Designing a minibinder against a GreA/GreB domain protein

The target is the transcription elongation factor GreA/GreB C-terminal domain-containing protein of Falsihalocynthiibacter arcticus, possibly just one domain of it.

Target sequence: MALRVSIILLYRRCRFFSGKFVVAFGAEVDVMAEDDTRRTFRIVGEDEADPAHGLIAPYSPLGDALLSAELGSIVEWRKPAGTVDLVIVAIRFP

Starting binder sequence: SKMKAFLKDFYAAIDDFEKKMKSINPELVKKVKELAKKATPKSIEAIISLLEKQLASLKNVKSKKARREKLLIRNQIVRMQVMHVNLINILNQ

Structure prediction before any mutation:
Amino acid sequence: MALRVSIILLYRRCRFFSGKFVVAFGAEVDVMAEDDTRRTFRIVGEDEADPAHGLIAPYSPLGDALLSAELGSIVEWRKPAGTVDLVIVAIRFP
Amino acid sequence: SKMKAFLKDFYAAIDDFEKKMKSINPELVKKVKELAKKATPKSIEAIISLLEKQLASLKNVKSKKARREKLLIRNQIVRMQVMHVNLINILNQ
């Protein structure tokens, strides 16, 4: 179930530093919220950003929260309506 | 040493889980800490299995408390999976 997310470490080119897997520019990231919704985002350049399709800029609230975050960590997405906590459950570098 | 650094990180993750989960599900914390007494691949696997079982039991529970518990459980499962990989790599050196 939720553990299948970690299997991608065998399947994808992951950035592994000092026993950690971290989000970097260009990463595709799966997150899960408290309500079990799962979403995929990709951190792209400002010119490529398209939030409606999950392509987010590094300087955006979500992009800033995700950059350098570790696989498995909880990050805060500061939305106008309030903060949503997300767990990073997968990191891919397409 | 790599093992010393691993043990520091492993028990930090267990302590962080306890801090956040204690007020929500102290019995789960107790069980995780018992399994964590030995930092072995099998102990980590048992912790993951325990957490998966608890997560499944909360599948359709929608209270605010249950939603927070699920988030913290998912956080710990993924952390333990990473630490399982790291430990295996150390032991295979």

Every structure and binding outcome here is predicted by computation, and none is measured.

Q: With the starting binder as the baseline, what does L71I in its fourth helix do?

A: Predicted binding is much weaker. The isoleucine meets target E34, I74, D85 and V87, just as leucine does, but binder R68 loses its salt bridge to target E34 and binder N86 its hydrogen bond to the backbone of target G19. Branching closer to the backbone may change how the helix sits.

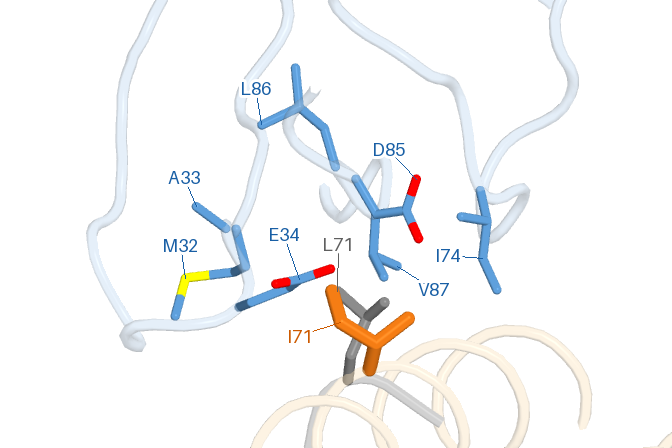
L71I beside target E34, I74, D85 and V87, with the old side chain gray, the new one orange and target residues blue. Dashes in these pictures mark polar contacts in a single prediction; the text follows the consensus of the predictions, so the two can differ.

Q: What about L72F, at the next binder position?

A: The calculation favors it, and it becomes the baseline. Leucine only grazes target I74, whereas phenylalanine rests against it. The larger ring probably covers that hydrophobic side chain more fully.

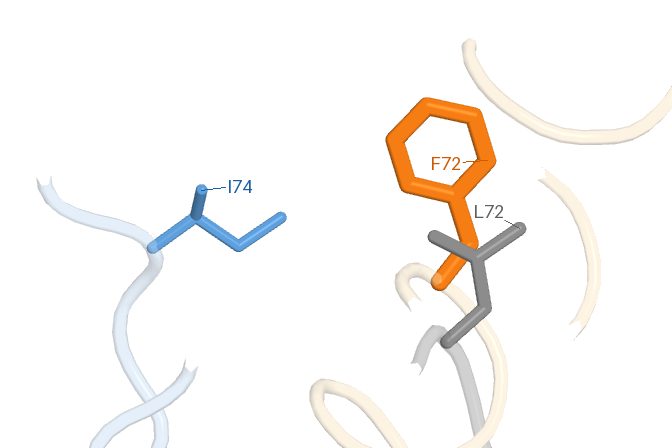
L72F beside target I74.

Q: How does a variant with N75E and N86H, both in helix 4, fare?

A: Predicted affinity decreases. Binder N75 donates a hydrogen bond to the backbone of target G72, which a charged glutamate cannot do, and E75 keeps only the contact with target I74. H86 preserves the bond to the target G19 backbone and adds one to target Y11. The loss at 75 is a plausible cause, though neither mutation is isolated.

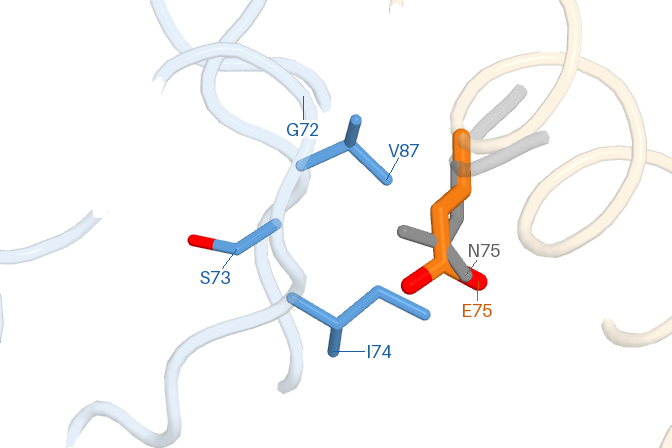
N75E near target G72 and I74.

Q: What happens with Q81K and H84Y, further along that helix?

A: The modelled interaction gets stronger, and both mutations enter the baseline. Neither old residue holds a consistent contact. K81 now lies along target L3, I7 and L10 and hydrogen-bonds to target S6, while Y84 leans on target L3 and I7. Binder E45 and I48 also reach target L3, and binder N86 reaches target F16. Lysine's carbon chain and tyrosine's ring seem suited to this largely hydrophobic target helix, but their shares of the gain are unknown.

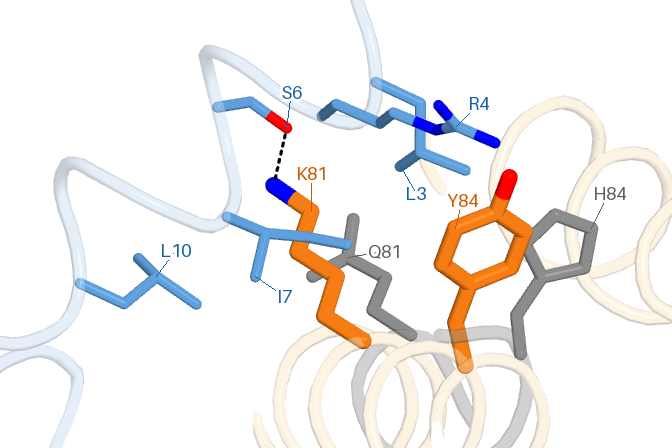
Q81K and H84Y beside target L3, S6, I7 and L10.

Q: Suppose L7K, in helix 1, accompanies N75E?

A: This variant is disfavored by the calculation. Binder position 7 stays clear of the target with either residue, and E75 again gives up the bond to the target G72 backbone. That is the likelier explanation, although replacing a leucine could also disturb the binder's fold.

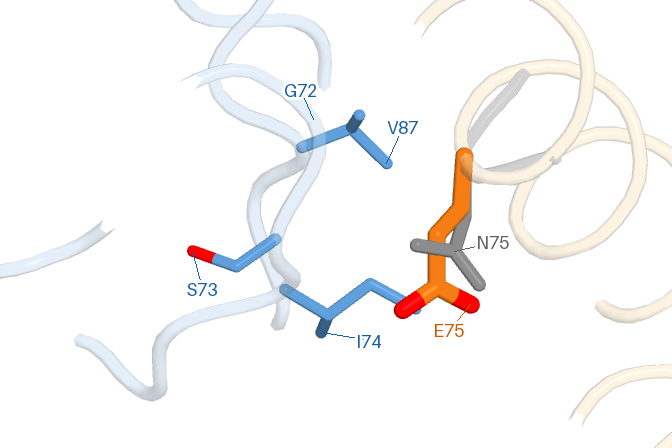
N75E with target G72, S73 and I74.

Q: What does N86H do by itself?

A: Predicted affinity drops sharply. Histidine keeps the contact with target F16 and the backbone hydrogen bond to target G19, but no longer nestles against G19. Binder V85 gains target Y11, while binder K81 lets go of target L10. These modest changes do not explain so large a fall.

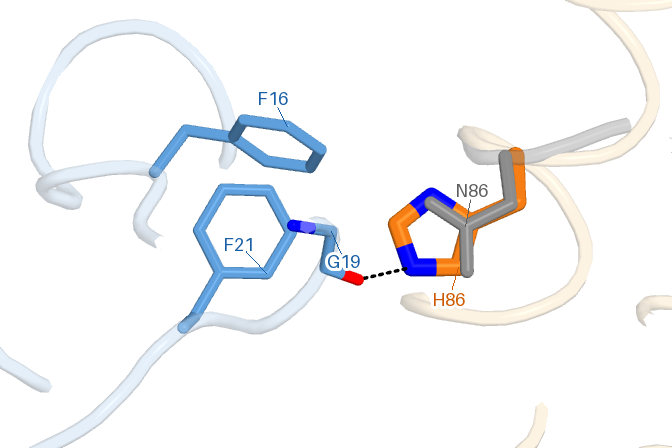
N86H near target F16, G19 and F21.

Q: And L71I together with R79K, both in helix 4?

A: The calculation strongly disfavors the pair. I71 retains leucine's neighbors, but K79 lacks arginine's contact with target G72. Further along the binder, K81 loses target S6 and L10, and Y84 loses target L3. Since L71I is costly alone, the effect of R79K remains uncertain.

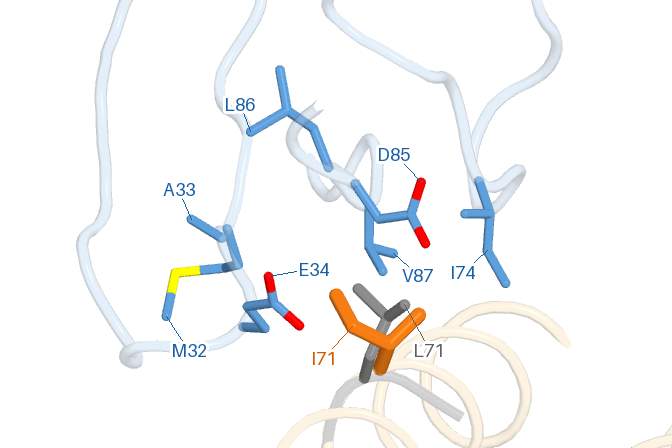
L71I among target E34, I74, D85 and V87.

Q: How does N75E behave alongside K19R, in helix 1?

A: Predicted binding is weaker. Neither lysine nor arginine at binder position 19 engages the target, and E75 still touches target I74 without bonding to target G72. N75E has now lost ground with three different partners, which suggests that it is responsible.

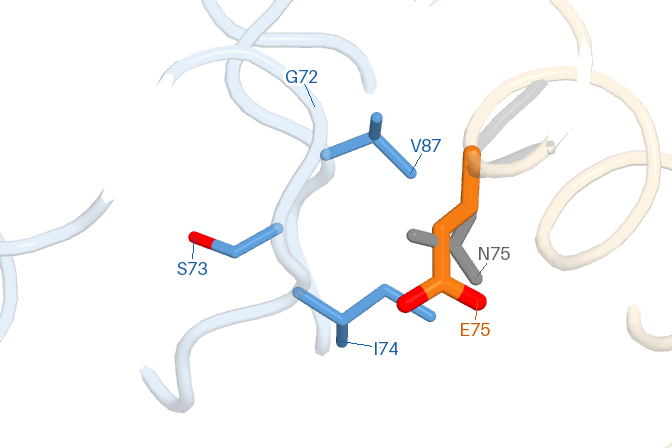
N75E beside target G72, I74 and V87.

Q: What if binder position 75 takes a large aromatic, N75W?

A: The modelled interaction gets far weaker. Tryptophan spreads over target F16, L71, G72, V87 and V89, but the backbone hydrogen bond to G72 disappears and the binder shifts. Binder R68 trades its salt bridges to target E34 and D85 for contact with target I74, and binder R67 takes over D85. The ring apparently finds room only by displacing the helix.

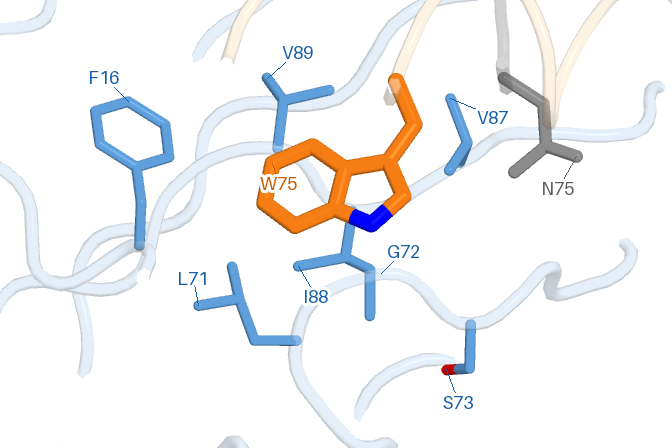
N75W among target F16, L71, G72, V87 and V89.

Q: What comes of E45Y in helix 3 with R74N in helix 4?

A: Predicted affinity falls steeply, and the binder cannot be placed reliably on the target. In the baseline, E45 touches target L3, while R74 lies across target M32 and V87 and forms a salt bridge with target D36. Short, neutral asparagine offers neither arginine's reach nor its charge, but the tyrosine may contribute too.

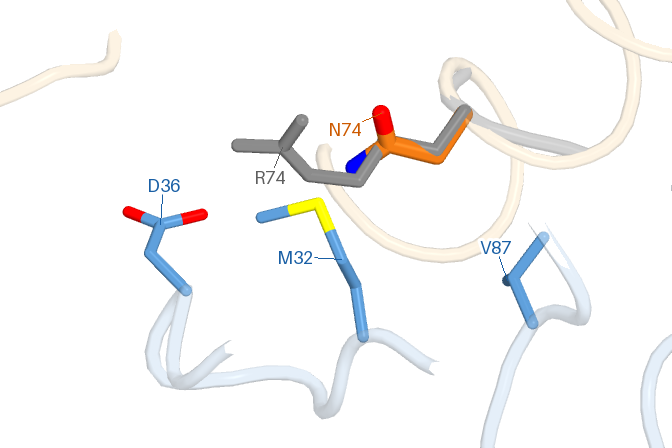
R74N, overlaid on the earlier design's pose, near target M32, D36 and V87.

Q: What is the effect of R67K and Y84V, toward opposite ends of helix 4?

A: Predicted binding weakens. K67 stays against target E34 but lacks arginine's salt bridge to it. V84 only brushes target I7, where tyrosine covers both I7 and L3, and binder K81 loses target L3 and S6. Either the missing charge pair or the smaller hydrophobic surface could account for this.

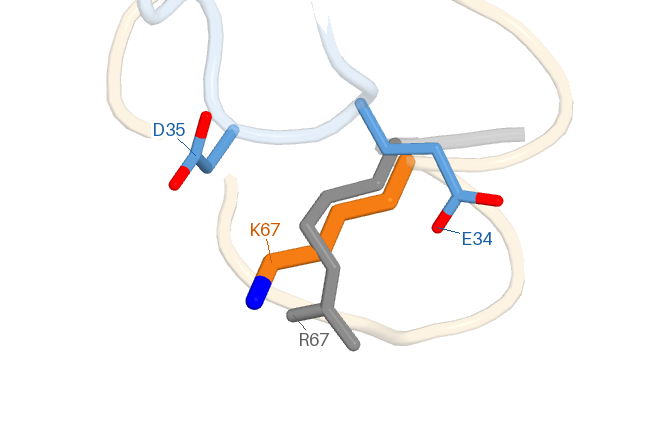
R67K beside target E34 and D35.

Q: How about N75Q, which lengthens the side chain by one carbon?

A: Predicted affinity is essentially unchanged, and the baseline keeps N75. Glutamine preserves the bond to the target G72 backbone and the contact with target I74. It also reaches target V87, which binder R74 gives up. Set beside glutamate and tryptophan, this suggests that the position needs a modestly sized hydrogen-bond donor.

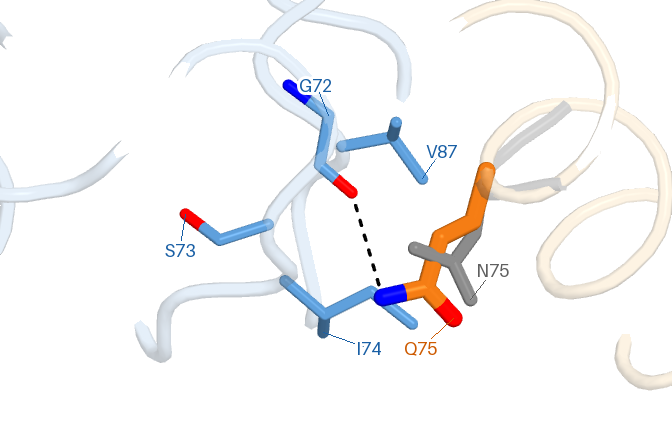
N75Q near target G72, I74 and V87.

Q: What happens when M83K, also in helix 4, is combined with N86H?

A: Predicted affinity increases, and both mutations are carried forward. Binder position 83 makes no lasting contact before or after. H86 sits against target F16 and G19 without asparagine's backbone hydrogen bond, and binder V85 gains target F16. N86H alone is strongly disfavored on the same baseline, so M83K makes the difference, by itself or in concert with histidine. The contacts do not show how.

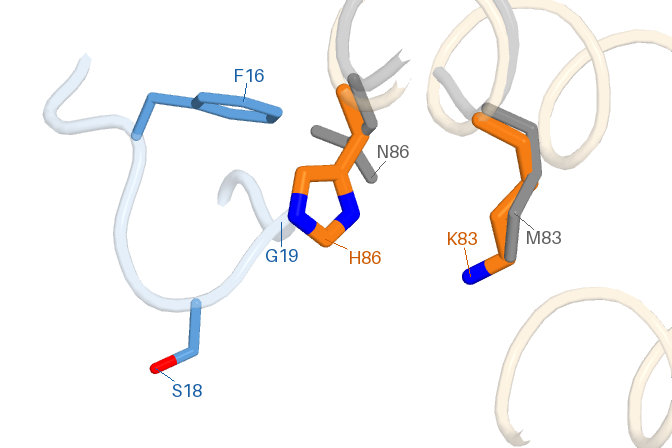
N86H and M83K with target F16, S18 and G19.

Q: How do R67Y and V78I, both in helix 4, compare with this baseline?

A: They are heavily disfavored by the calculation. Y67 still touches target E34, and I78 meets target L71, G72 and V89 as valine does. H86 gains a bond to the target G19 backbone, but binder K70, R79 and K81 lose close contact with target D36, G72 and L3, respectively. Extra bulk at 78 may lift the helix, or the charge at 67 may be missed beside an acidic loop.

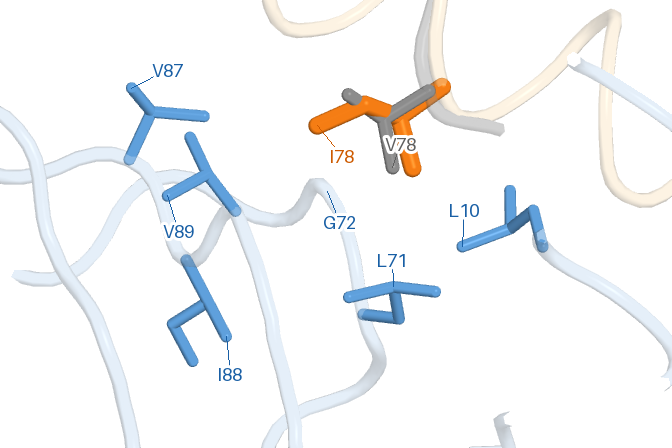
V78I among target L71, G72 and V89.

Q: What does the binder mutation L71A do?

A: Predicted binding is far weaker, with no dependable placement of the binder. Leucine fills the space among target E34, I74, D85 and V87, and alanine's methyl group probably leaves it largely empty. Together with L71I, this suggests that both size and shape matter here.

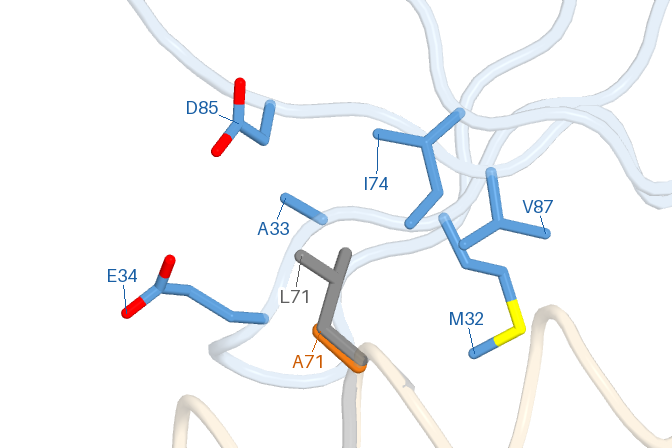
L71A, overlaid on the earlier design's pose, near target E34, I74, D85 and V87.

Q: And L71M paired with K81F?

A: The modelled interaction weakens greatly, and the binding arrangement is again uncertain. Flexible methionine may fit leucine's site less snugly. Phenylalanine cannot reproduce K81's hydrogen bond to target S6 and may sit awkwardly along target L3, I7 and L10. Either mutation could be responsible.

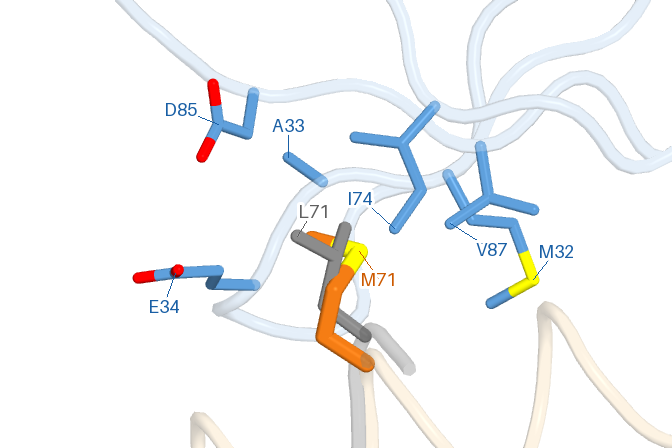
L71M beside target E34, I74, D85 and V87.

Q: What follows from F72L with K83Q?

A: Predicted affinity decreases markedly. Leucine once more only skims target I74, and Q83, like lysine, stays off the target. Binder L71, R74 and K81 lose target D85, V87 and L10, respectively. The result fits the earlier gain from L72F, but removing K83 may matter as well.

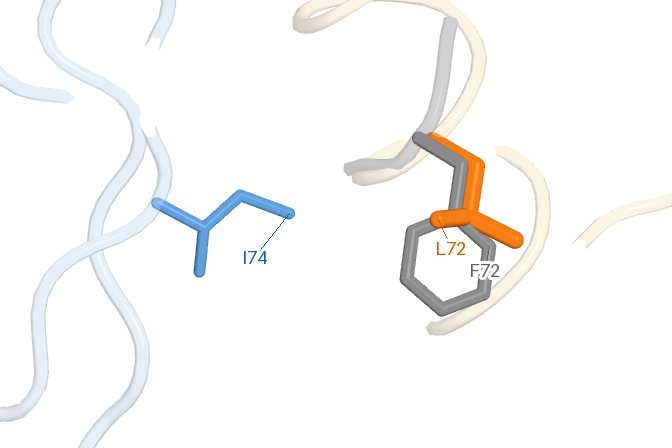
F72L beside target I74.

Q: How does I48M in helix 3 fare with K81R?

A: Predicted binding is much weaker. M48 loses isoleucine's contact with target L3, as does nearby binder E45. R81 keeps target I7 but gives up lysine's contacts with L3 and L10 and its hydrogen bond to S6. Both mutations appear to uncover the same target helix, so their effects cannot be separated.

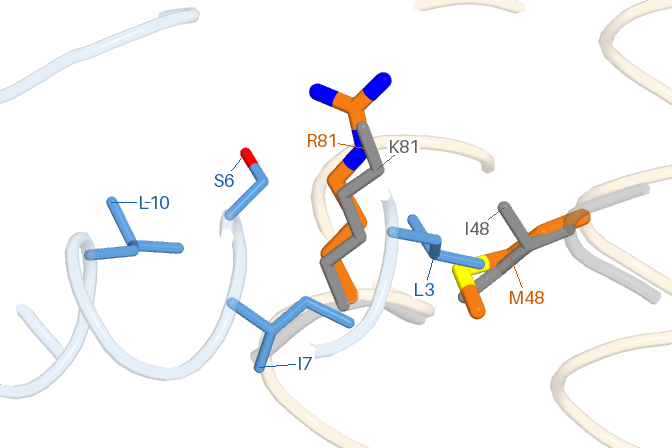
K81R and I48M near target L3, S6, I7 and L10.

The best design carries L72F, Q81K, M83K, H84Y and N86H. Its modelled interface is confident, and its predicted binding is far stronger than that of the starting binder.

Final binder sequence: SKMKAFLKDFYAAIDDFEKKMKSINPELVKKVKELAKKATPKSIEAIISLLEKQLASLKNVKSKKARREKLFIRNQIVRMKVKYVHLINILNQ

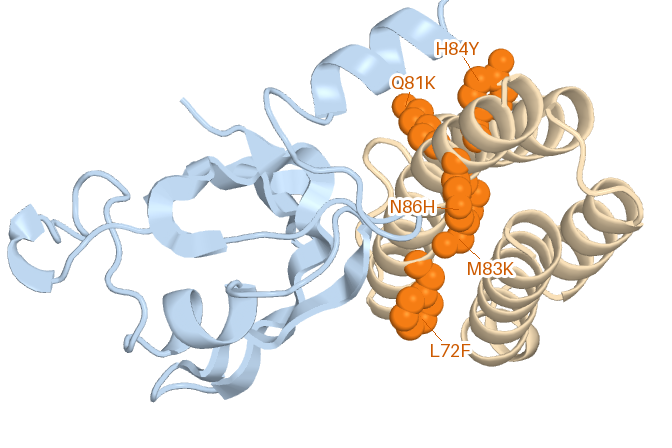
The whole final complex, with the target pale blue, the binder pale orange and the side chains that differ from the start as orange spheres.

For this target, the predictions favor a binder that lays helix 4 across the strands and neighboring loops. They favor leucine at binder position 71, against target I74 and V87, an aromatic ring at 72 over target I74, and asparagine or glutamine at 75 to bond with the target G72 backbone. Binder V78 and V82 supply compact hydrophobic contacts around target L71, while binder R67, R68, K70 and R74 face the acidic target residues E34, D36 and D85.

Along the target helix bearing L3, S6, I7 and L10, the calculation favors binder K81 and Y84 together, supported by E45 and I48 from helix 3. Binder H86, against target F16 and G19, is favored only in the company of K83.

The predictions argue against isoleucine or alanine at binder position 71 and against glutamate or tryptophan at 75. Less certainly, because the mutations come in pairs, they discourage replacing the basic residues at 67, 74 and 81, enlarging V78 or shrinking Y84.